# Fitting a helical minibinder to a Flavobacteriales sorting domain

Consider a leucine on a beta strand, with valines for neighbours and charged loops around it. This oily spot lay at the centre of the binding site on our target, the secretion system C-terminal sorting domain-containing protein from a Flavobacteriales bacterium.

Here is the target: MIIQPTMLNTSSAIEIQIQENSGTMVIKYNPQTDRTIYDLCDLNGRVIQTGPIHQEETVLDISSLSARKYVMLIVDGDRVISQRVTLAA

And here is the starting minibinder, 90 residues long: SKELRRRMRRVLEALKDLSYDEDDAIAILIALFMRERGIEEIEEDEEEYERKKEEFKERLRELIEEIEEEGMTAEEAVEALEEILEEVFQ

This is the structural model for those sequences.
Amino acid sequence: MIIQPTMLNTSSAIEIQIQENSGTMVIKYNPQTDRTIYDLCDLNGRVIQTGPIHQEETVLDISSLSARKYVMLIVDGDRVISQRVTLAA
Amino acid sequence: SKELRRRMRRVLEALKDLSYDEDDAIAILIALFMRERGIEEIEEDEEEYERKKEEFKERLRELIEEIEEEGMTAEEAVEALEEILEEVFQ
């Protein structure tokens, strides 16, 4: 089975900025389809928050989230892009 | 569905290439499966869920070994993966 990296392409890079002062997270990702979504998941695969990605910046309210590790999952057609997100205590 | 399988294929490929952390890949695969099946609620009993997750983890490791040893096609591997998810989480 040939394995190709799906998220090591700088032209498709995801960037996640956490703004602790305002309890927000900014997802910087340029969607390639009109049906792109994000799923912010815990490490058990539970989707904690989900929403659409319509534009390069998507802002989430994370003020109610526990300080722990999550996985940001972006599903953009057949593309699956993920990044570990750690919220500090 | 065909979208689920294509997405799971990408995750499985990334896991074999060691570009995904195993725990991340497990969470991603479960999330993709639950979304495809319209399952909004993961098991309420935390202990039972942890046992299911550990079972899935072990079966995923066995599947990866089988792929490497038997030379499964990508389509066969993804079909097996979907079956494992159904057996563990249904």

All the structures and effects that follow were predicted by a model, and none was tested in an experiment.

That leucine was the target's Leu73, flanked by Val71, Val75 and Val80. The binder's second helix lay across it, the first helix ran past target Asp78, and the third met the loop holding target Asn44, Gly45 and Arg46. Each trial made one or more swaps in the best design so far, which we'll call the parent sequence.

## Trial 1: L12E/D17E/I30V

Predicted binding strength for the L12E/D17E/I30V variant was far lower than for the parent sequence. The binder's Leu12 and Asp17 had made no steady contact with the target, while Ile30, on helix 2, had rested against target Gly45. The variant could not be placed reliably. Valine may have covered the glycine less well, or a charge at position 12 may have unsettled the fold, but we couldn't separate the swaps.

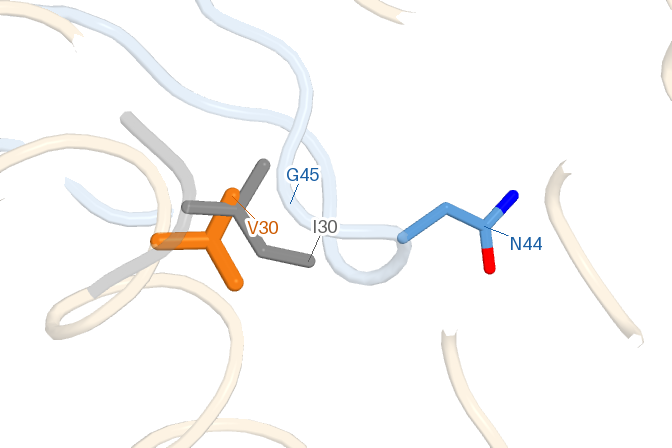
The I30V swap beside target Asn44 and Gly45, with the old side chain gray, the new one orange and target residues blue. Throughout, dashed lines are the polar contacts of just the one model drawn; the text follows the consensus of the predictions, so the two can differ.

## Trial 2: E3W/R7W/D23L

Compared with the parent sequence, the binder carrying E3W/R7W/D23L showed a large loss of predicted affinity. On helix 1, Glu3 had formed a salt bridge with target Arg35, and Arg7 had lain against target Val75, Asp78 and Val80 while hydrogen-bonding to the Gly77 backbone. Binder Asp23 had only grazed target Leu43. No trustworthy complex emerged, perhaps because bulky tryptophans fitted this polar edge poorly.

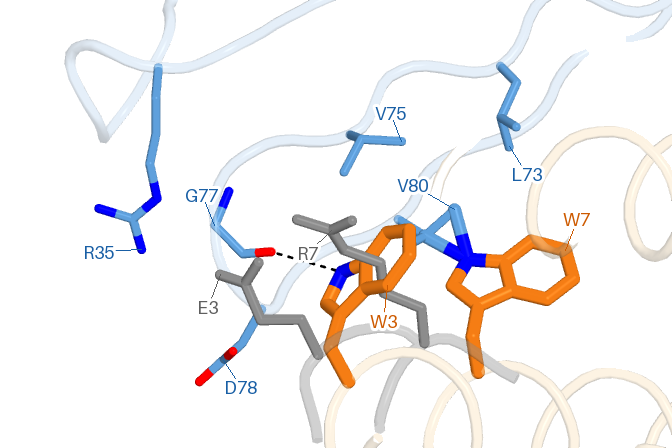
R7W and E3W, with target Arg35, Leu73, Val75, Gly77, Asp78 and Val80.

## Trial 3: L12I/E13I/I28D

When L12I/E13I/I28D was introduced, computed binding weakened sharply. The binder's Leu12 and Glu13 had no lasting partners on the target, but its Ile28 had nestled against target Val71, Leu73 and Ser82. The model found no convincing arrangement afterwards. Burying a carboxylate is costly because it must shed its water, so aspartate was the likeliest culprit, although it wasn't tested alone.

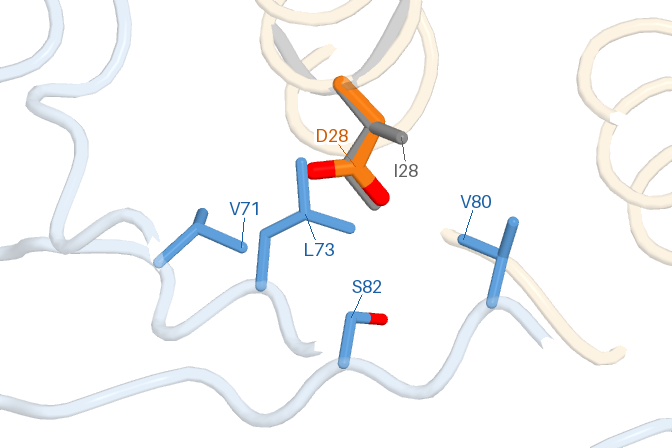
I28D, with the variant laid onto the earlier design's pose, near target Val71, Leu73, Val80 and Ser82.

## Trial 4: D17I

Following D17I, the binder was predicted to bind much more weakly. Asp17, on helix 1, had no steady target contact, yet with isoleucine there the binder's placement became uncertain. The contacts didn't explain this result.

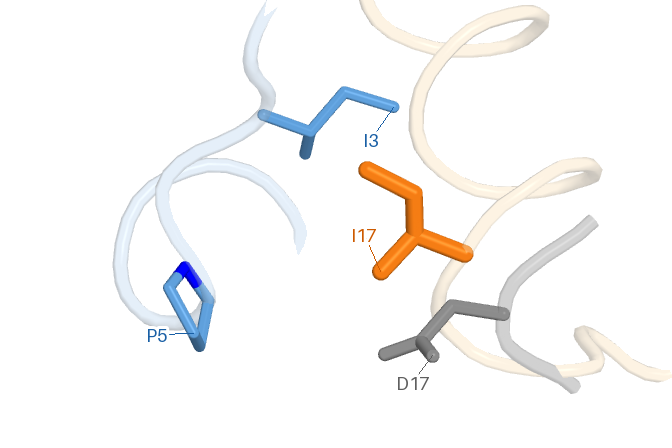
D17I, shown with target Ile3 and Pro5.

## Trial 5: E3N

The E3N swap reduced predicted affinity. Binder Glu3 had paired with target Arg35 while sitting near the like charge of target Asp78. Neutral asparagine lost the salt bridge and merely brushed Asp78, and binder Arg7 also stopped packing against that aspartate. The attraction had apparently been worth more than the nearby repulsion cost.

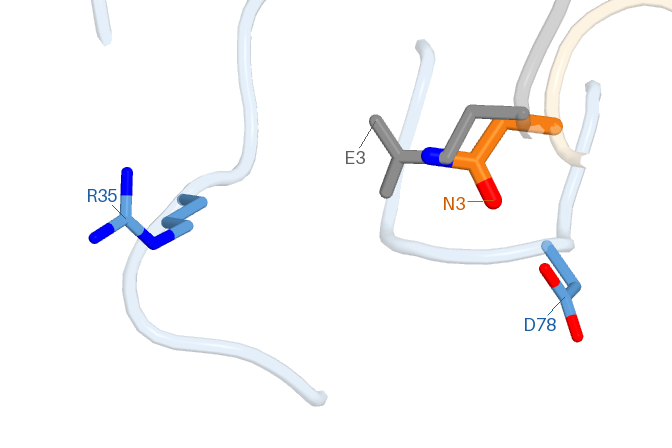
E3N, shown with target Arg35 and Asp78.

## Trial 6: V11N

Modelled binding strength for the V11N variant fell far below that of the parent sequence. Val11, on helix 1, had sat against target Val80, and with asparagine there was no dependable pose. An amide needs hydrogen-bond partners, which a valine side chain cannot offer, so this spot probably called for a nonpolar residue.

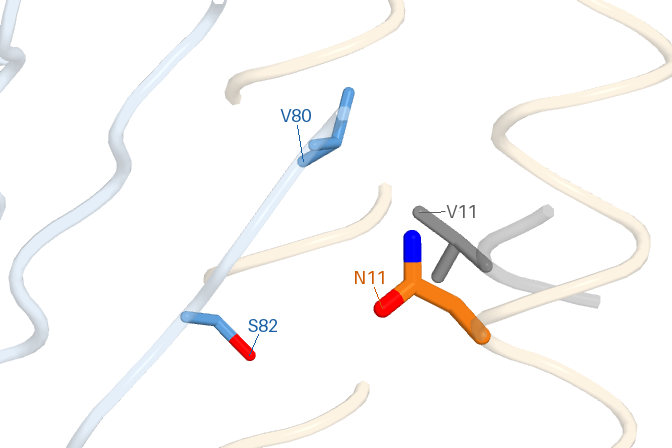
V11N beside target Val80 and Ser82.

## Trial 7: D24R

Next to the parent sequence, the binder carrying D24R showed a steep drop in computed affinity. Asp24, on helix 2, had touched target Val71 and formed a salt bridge with target Arg84. The variant couldn't be positioned with confidence. Presumably, a long positive side chain facing Arg84 turned attraction into repulsion.

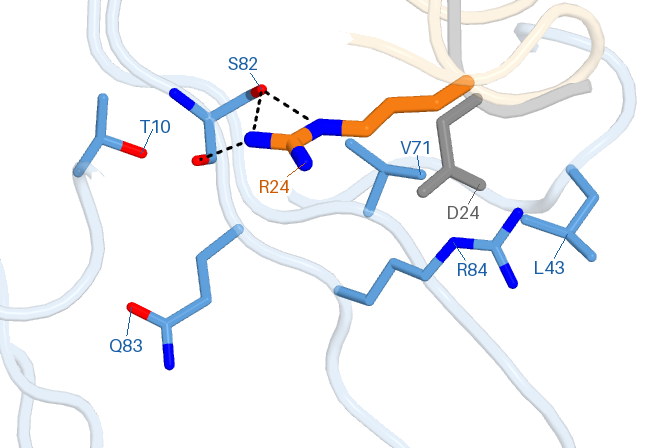
D24R among target Leu43, Val71, Ser82, Gln83 and Arg84.

## Trial 8: E46S

With E46S in the binder, predicted binding stayed about the same. Glu46, on helix 3, had formed a salt bridge with target Arg46, whereas serine made no steady contact. Elsewhere, binder Ala31 settled onto target Gly45, and binder Arg7 eased off target Asp78. So this salt bridge seemed dispensable, as ion pairs can be when water competes for them. The swap wasn't kept, and the starting design remained the parent sequence.

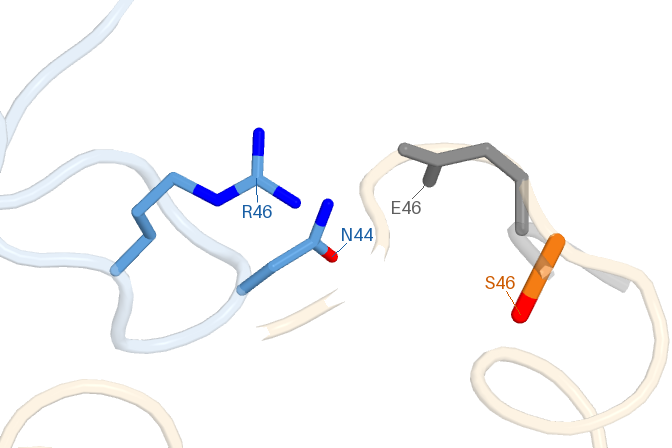
E46S, shown with target Asn44 and Arg46.

## Trial 9: R6V/I28K/E43V

After R6V/I28K/E43V, the binder was expected to hold the target far more weakly. Binder Arg6 had formed a salt bridge with target Asp78, Ile28 had covered the central patch, and Glu43, in a loop, had made a backbone hydrogen bond to target Arg46. No reliable complex was found. A charge at position 28 was again a suspect, though the lost arginine could also have mattered.

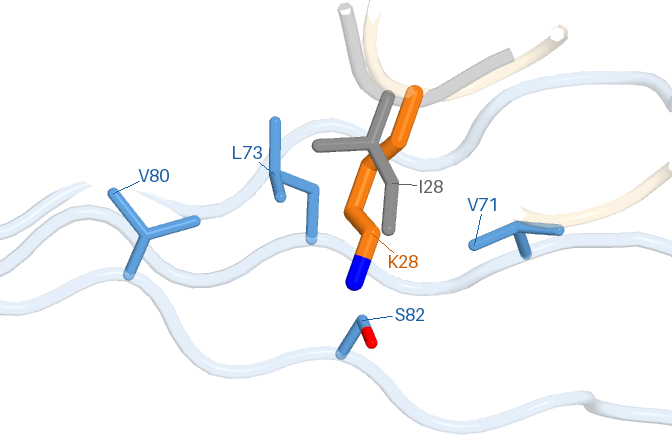
I28K, with target Val71, Leu73, Val80 and Ser82.

## Trial 10: K57R

The K57R swap enhanced predicted affinity. Neither lysine nor arginine at this helix 3 position made steady contact with the target, although binder Ala31 now packed against target Gly45. Any effect was presumably indirect, and the contacts offered no clear mechanism. Arg57 was carried forward into the parent sequence.

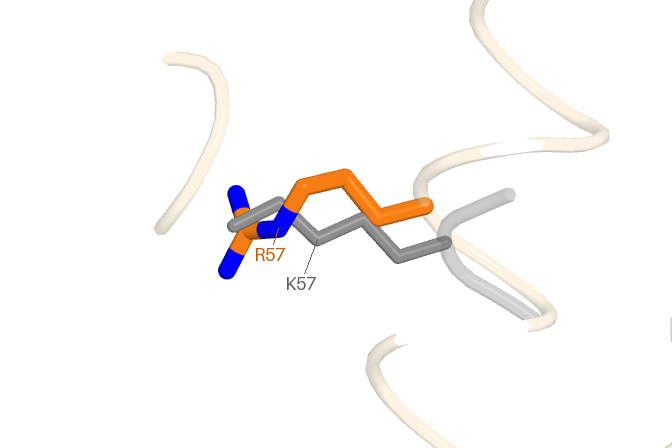
K57R, with no target residue close enough to be drawn.

## Trial 11: I28V

Computed binding strength for the I28V variant was higher than for the parent sequence. Isoleucine had reached target Val71, Leu73 and Ser82, while valine, one carbon smaller, rested on Leu73 alone. Binder Tyr20 also lost its hydrogen bond to the target's Val80 backbone.

Notice that the design improved while contacts disappeared. One reading was that valine kept the site nonpolar while letting helix 2 sit more comfortably. Val28 joined Arg57 in the parent sequence.

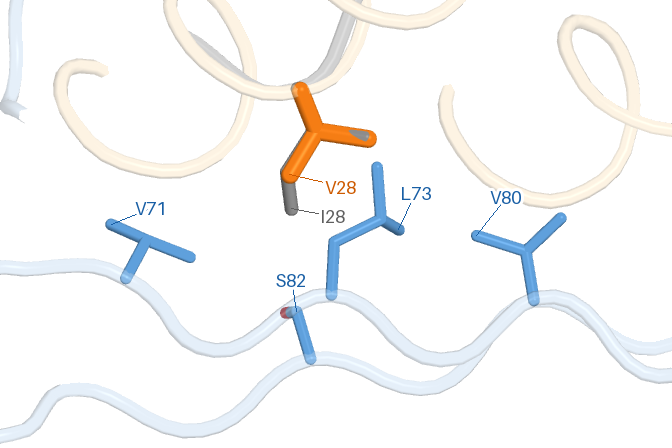
I28V, with target Val71, Leu73, Val80 and Ser82.

## Trial 12: A31I

Compared with the parent sequence, the binder carrying A31I showed a large loss of modelled affinity. Ala31, on helix 2, had tucked its methyl group against target Gly45, and the isoleucine variant had no credible docked position. Glycine lets a helix approach very closely, so there was probably little room for a larger, branched side chain.

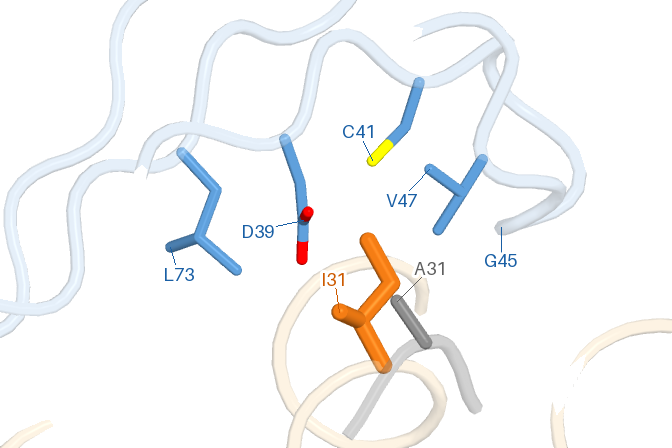
A31I among target Asp39, Cys41, Gly45, Val47 and Leu73.

## Trial 13: D24M

When D24M was introduced, predicted binding weakened. Methionine kept the aspartate's contact with target Val71 and added Ser82 and Gln83, but it gave up the salt bridge to target Arg84. The extra packing apparently couldn't pay for that. The setback was milder than with arginine, consistent with removing a charge costing less than reversing it.

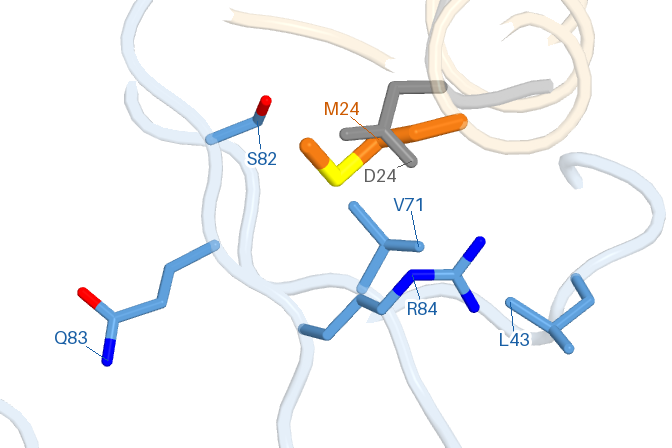
D24M among target Leu43, Val71, Ser82, Gln83 and Arg84.

## Trial 14: D21W

Following D21W, the binder bound far more weakly in the model. Asp21, in the loop before helix 2, had also formed a salt bridge with target Arg84. Tryptophan only skimmed target Gln4, Thr6 and Arg84, while binder Tyr20 picked up a contact with Thr6. Together with the swaps at position 24, this suggested that Arg84 favored acidic partners over hydrophobic bulk.

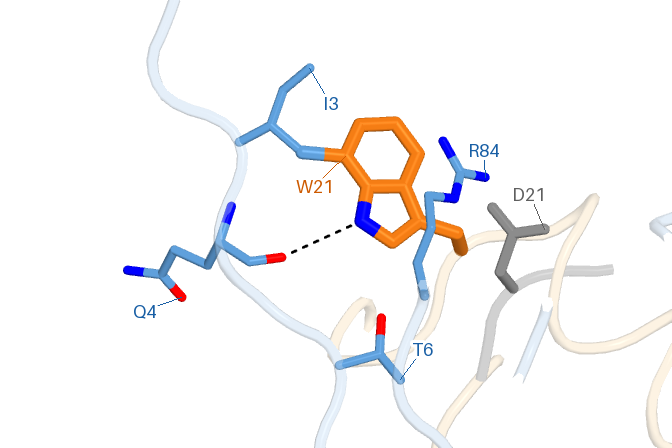
D21W, shown with target Ile3, Gln4, Thr6 and Arg84.

## Trial 15: E3W/D23Y/D24I

The E3W/D23Y/D24I swaps greatly reduced predicted affinity. Binder Asp23 had scarcely reached target Arg84, but Glu3 and Asp24 had held salt bridges to target Arg35 and Arg84, respectively. The variant had no well-defined pose. Replacing either of those acids alone had already hurt, so losing both was a plausible explanation.

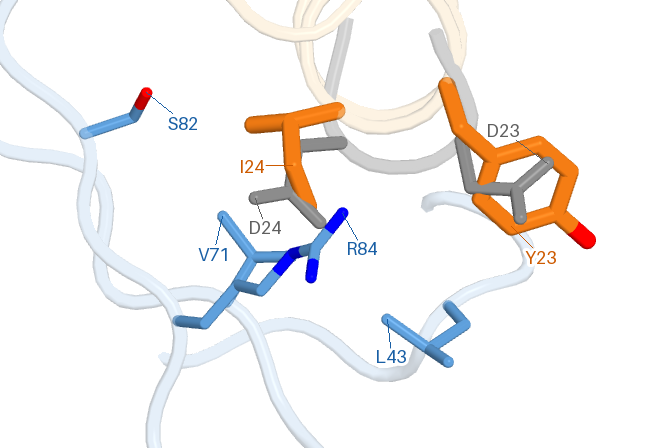
D24I and D23Y, with target Leu43, Val71, Ser82 and Arg84.

## Trial 16: R10Q/Y20I/K53A

Predicted binding strength for the R10Q/Y20I/K53A variant rose above that of the parent sequence. On helix 1, Arg10 had hydrogen-bonded to the backbone of target Asp78. Glutamine kept that bond, added another to the Val80 backbone and leaned on target Arg79. In the binder's loop, Ile20 lost tyrosine's hydrogen bond to target Ser82 and hardly touched it. On helix 3, Ala53 still met target Asn44, without lysine's hydrogen bond. Binder Leu32 and Ile42 also gained packing against target Val80 and Arg46, respectively.

Glutamine's amide can both donate and accept hydrogen bonds, which may have suited the exposed backbone, but no swap could be credited alone. All three entered the parent sequence.

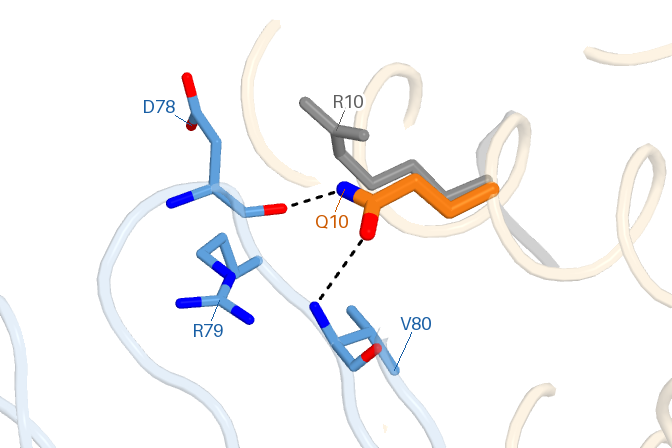
R10Q beside target Asp78, Arg79 and Val80.

## Trial 17: D23Q/V28L/A31V

Relative to the parent sequence, the binder carrying D23Q/V28L/A31V showed a heavy loss of computed affinity. Yet each new side chain on helix 2 gained packing. Gln23 firmed up a faint contact with target Leu43, Leu28 reached target Val80 as well as Leu73, and Val31 reached Leu73 as well as Gly45.

The whole binder shifted, however. Its Glu3 lost the salt bridge to target Arg35, and its Arg7 left target Val75, despite new contacts elsewhere with target Met7 and Arg46. Added bulk at the centre may have levered helix 1 out of place.

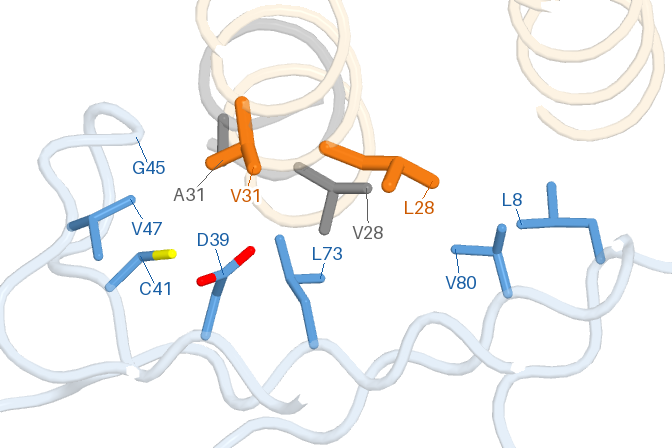
A31V and V28L, with target Cys41, Gly45, Leu73 and Val80 among the residues drawn.

## Trial 18: R7M/S19E/M34L

When R7M/S19E/M34L was introduced, modelled binding stayed about level. The binder's new methionine kept Arg7's packing against target Val75, Asp78 and Val80. It lost the hydrogen bond to the target's Gly77 backbone but also removed a like charge near target Arg35, and these effects may have cancelled. Binder Glu19 only brushed the target's Met7, neighbouring Ile20 met target Leu8, and position 34 still had no steady contact. The parent sequence was left unchanged.

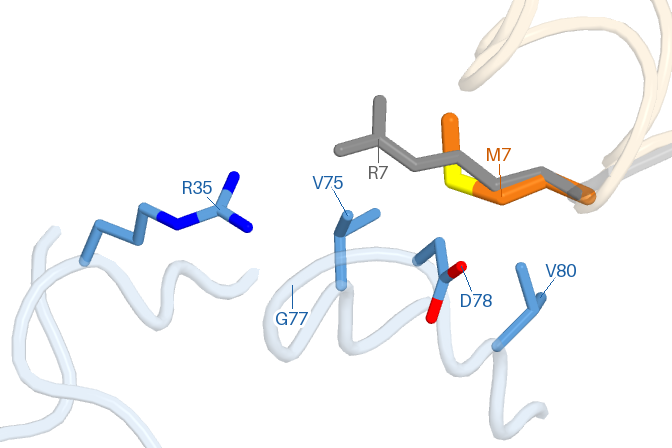
R7M, with target Arg35, Val75, Gly77, Asp78 and Val80.

## Trial 19: I30E

Following I30E, the binder was predicted to bind far more weakly. Ile30 had covered target Gly45 from helix 2, and with glutamate the model couldn't settle on a complex. A carboxylate probably made a poor partner for this bare backbone, which had no positive charge to offer it.

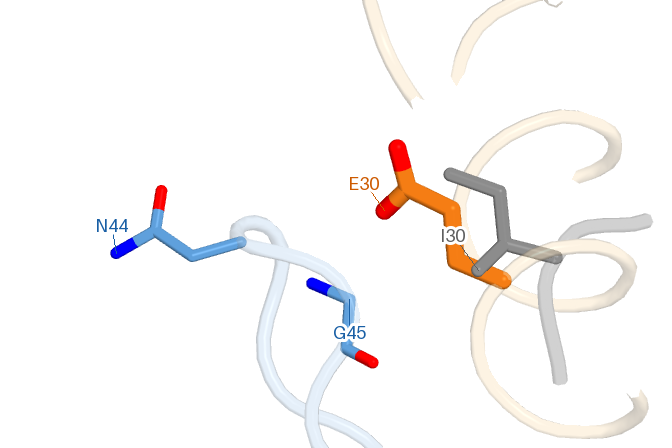
I30E beside target Asn44 and Gly45.

## The resulting design

The best design overall carried R10Q/Y20I/I28V/K53A/K57R. Its predicted binding was far better than that of the starting design, and its interface was modelled with confidence.

Here is its sequence: SKELRRRMRQVLEALKDLSIDEDDAIAVLIALFMRERGIEEIEEDEEEYERKAEEFRERLRELIEEIEEEGMTAEEAVEALEEILEEVFQ

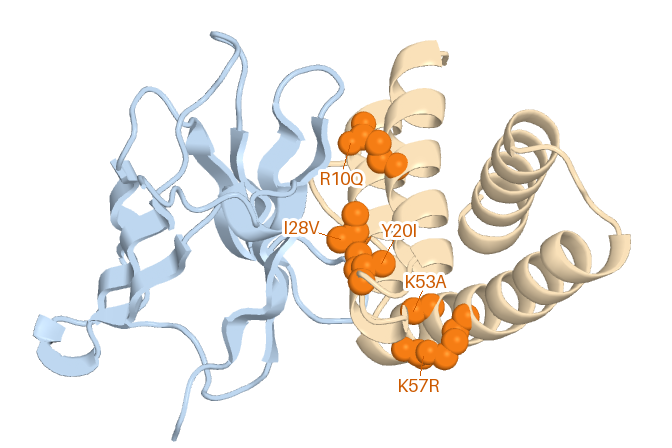
The whole final complex, with the target pale blue, the binder pale orange and the side chains that differ from the start as orange spheres.

## What this target wanted from a binder

At the centre, the predictions favored a close, nonpolar fit: binder Val28 on target Leu73, Val11 near target Val80, and Ile30 with a small Ala31 over target Gly45. At the rim, they favored acids facing the target's arginines, with Asp21 and Asp24 at Arg84, and Glu3 at Arg35. The salt bridge to target Arg46 appeared optional.

Along helix 1, a long, flexible side chain seemed to suit position 7, and Gln10 bonded to the target's backbone, though both lessons came from combined swaps. Binder Leu32 on the central patch, Arg6 at target Asp78 and the binder's own Arg35 at target Asp39 also belonged to the interface, but were never varied alone.

The predictions argued for care even at binder positions 17 and 57, which mattered without steady target contacts. Above all, they argued against stripping the acids from around target Arg84, placing charged or polar groups at binder positions 11, 28 and 30, and adding bulk where helix 2 lay closest to the target.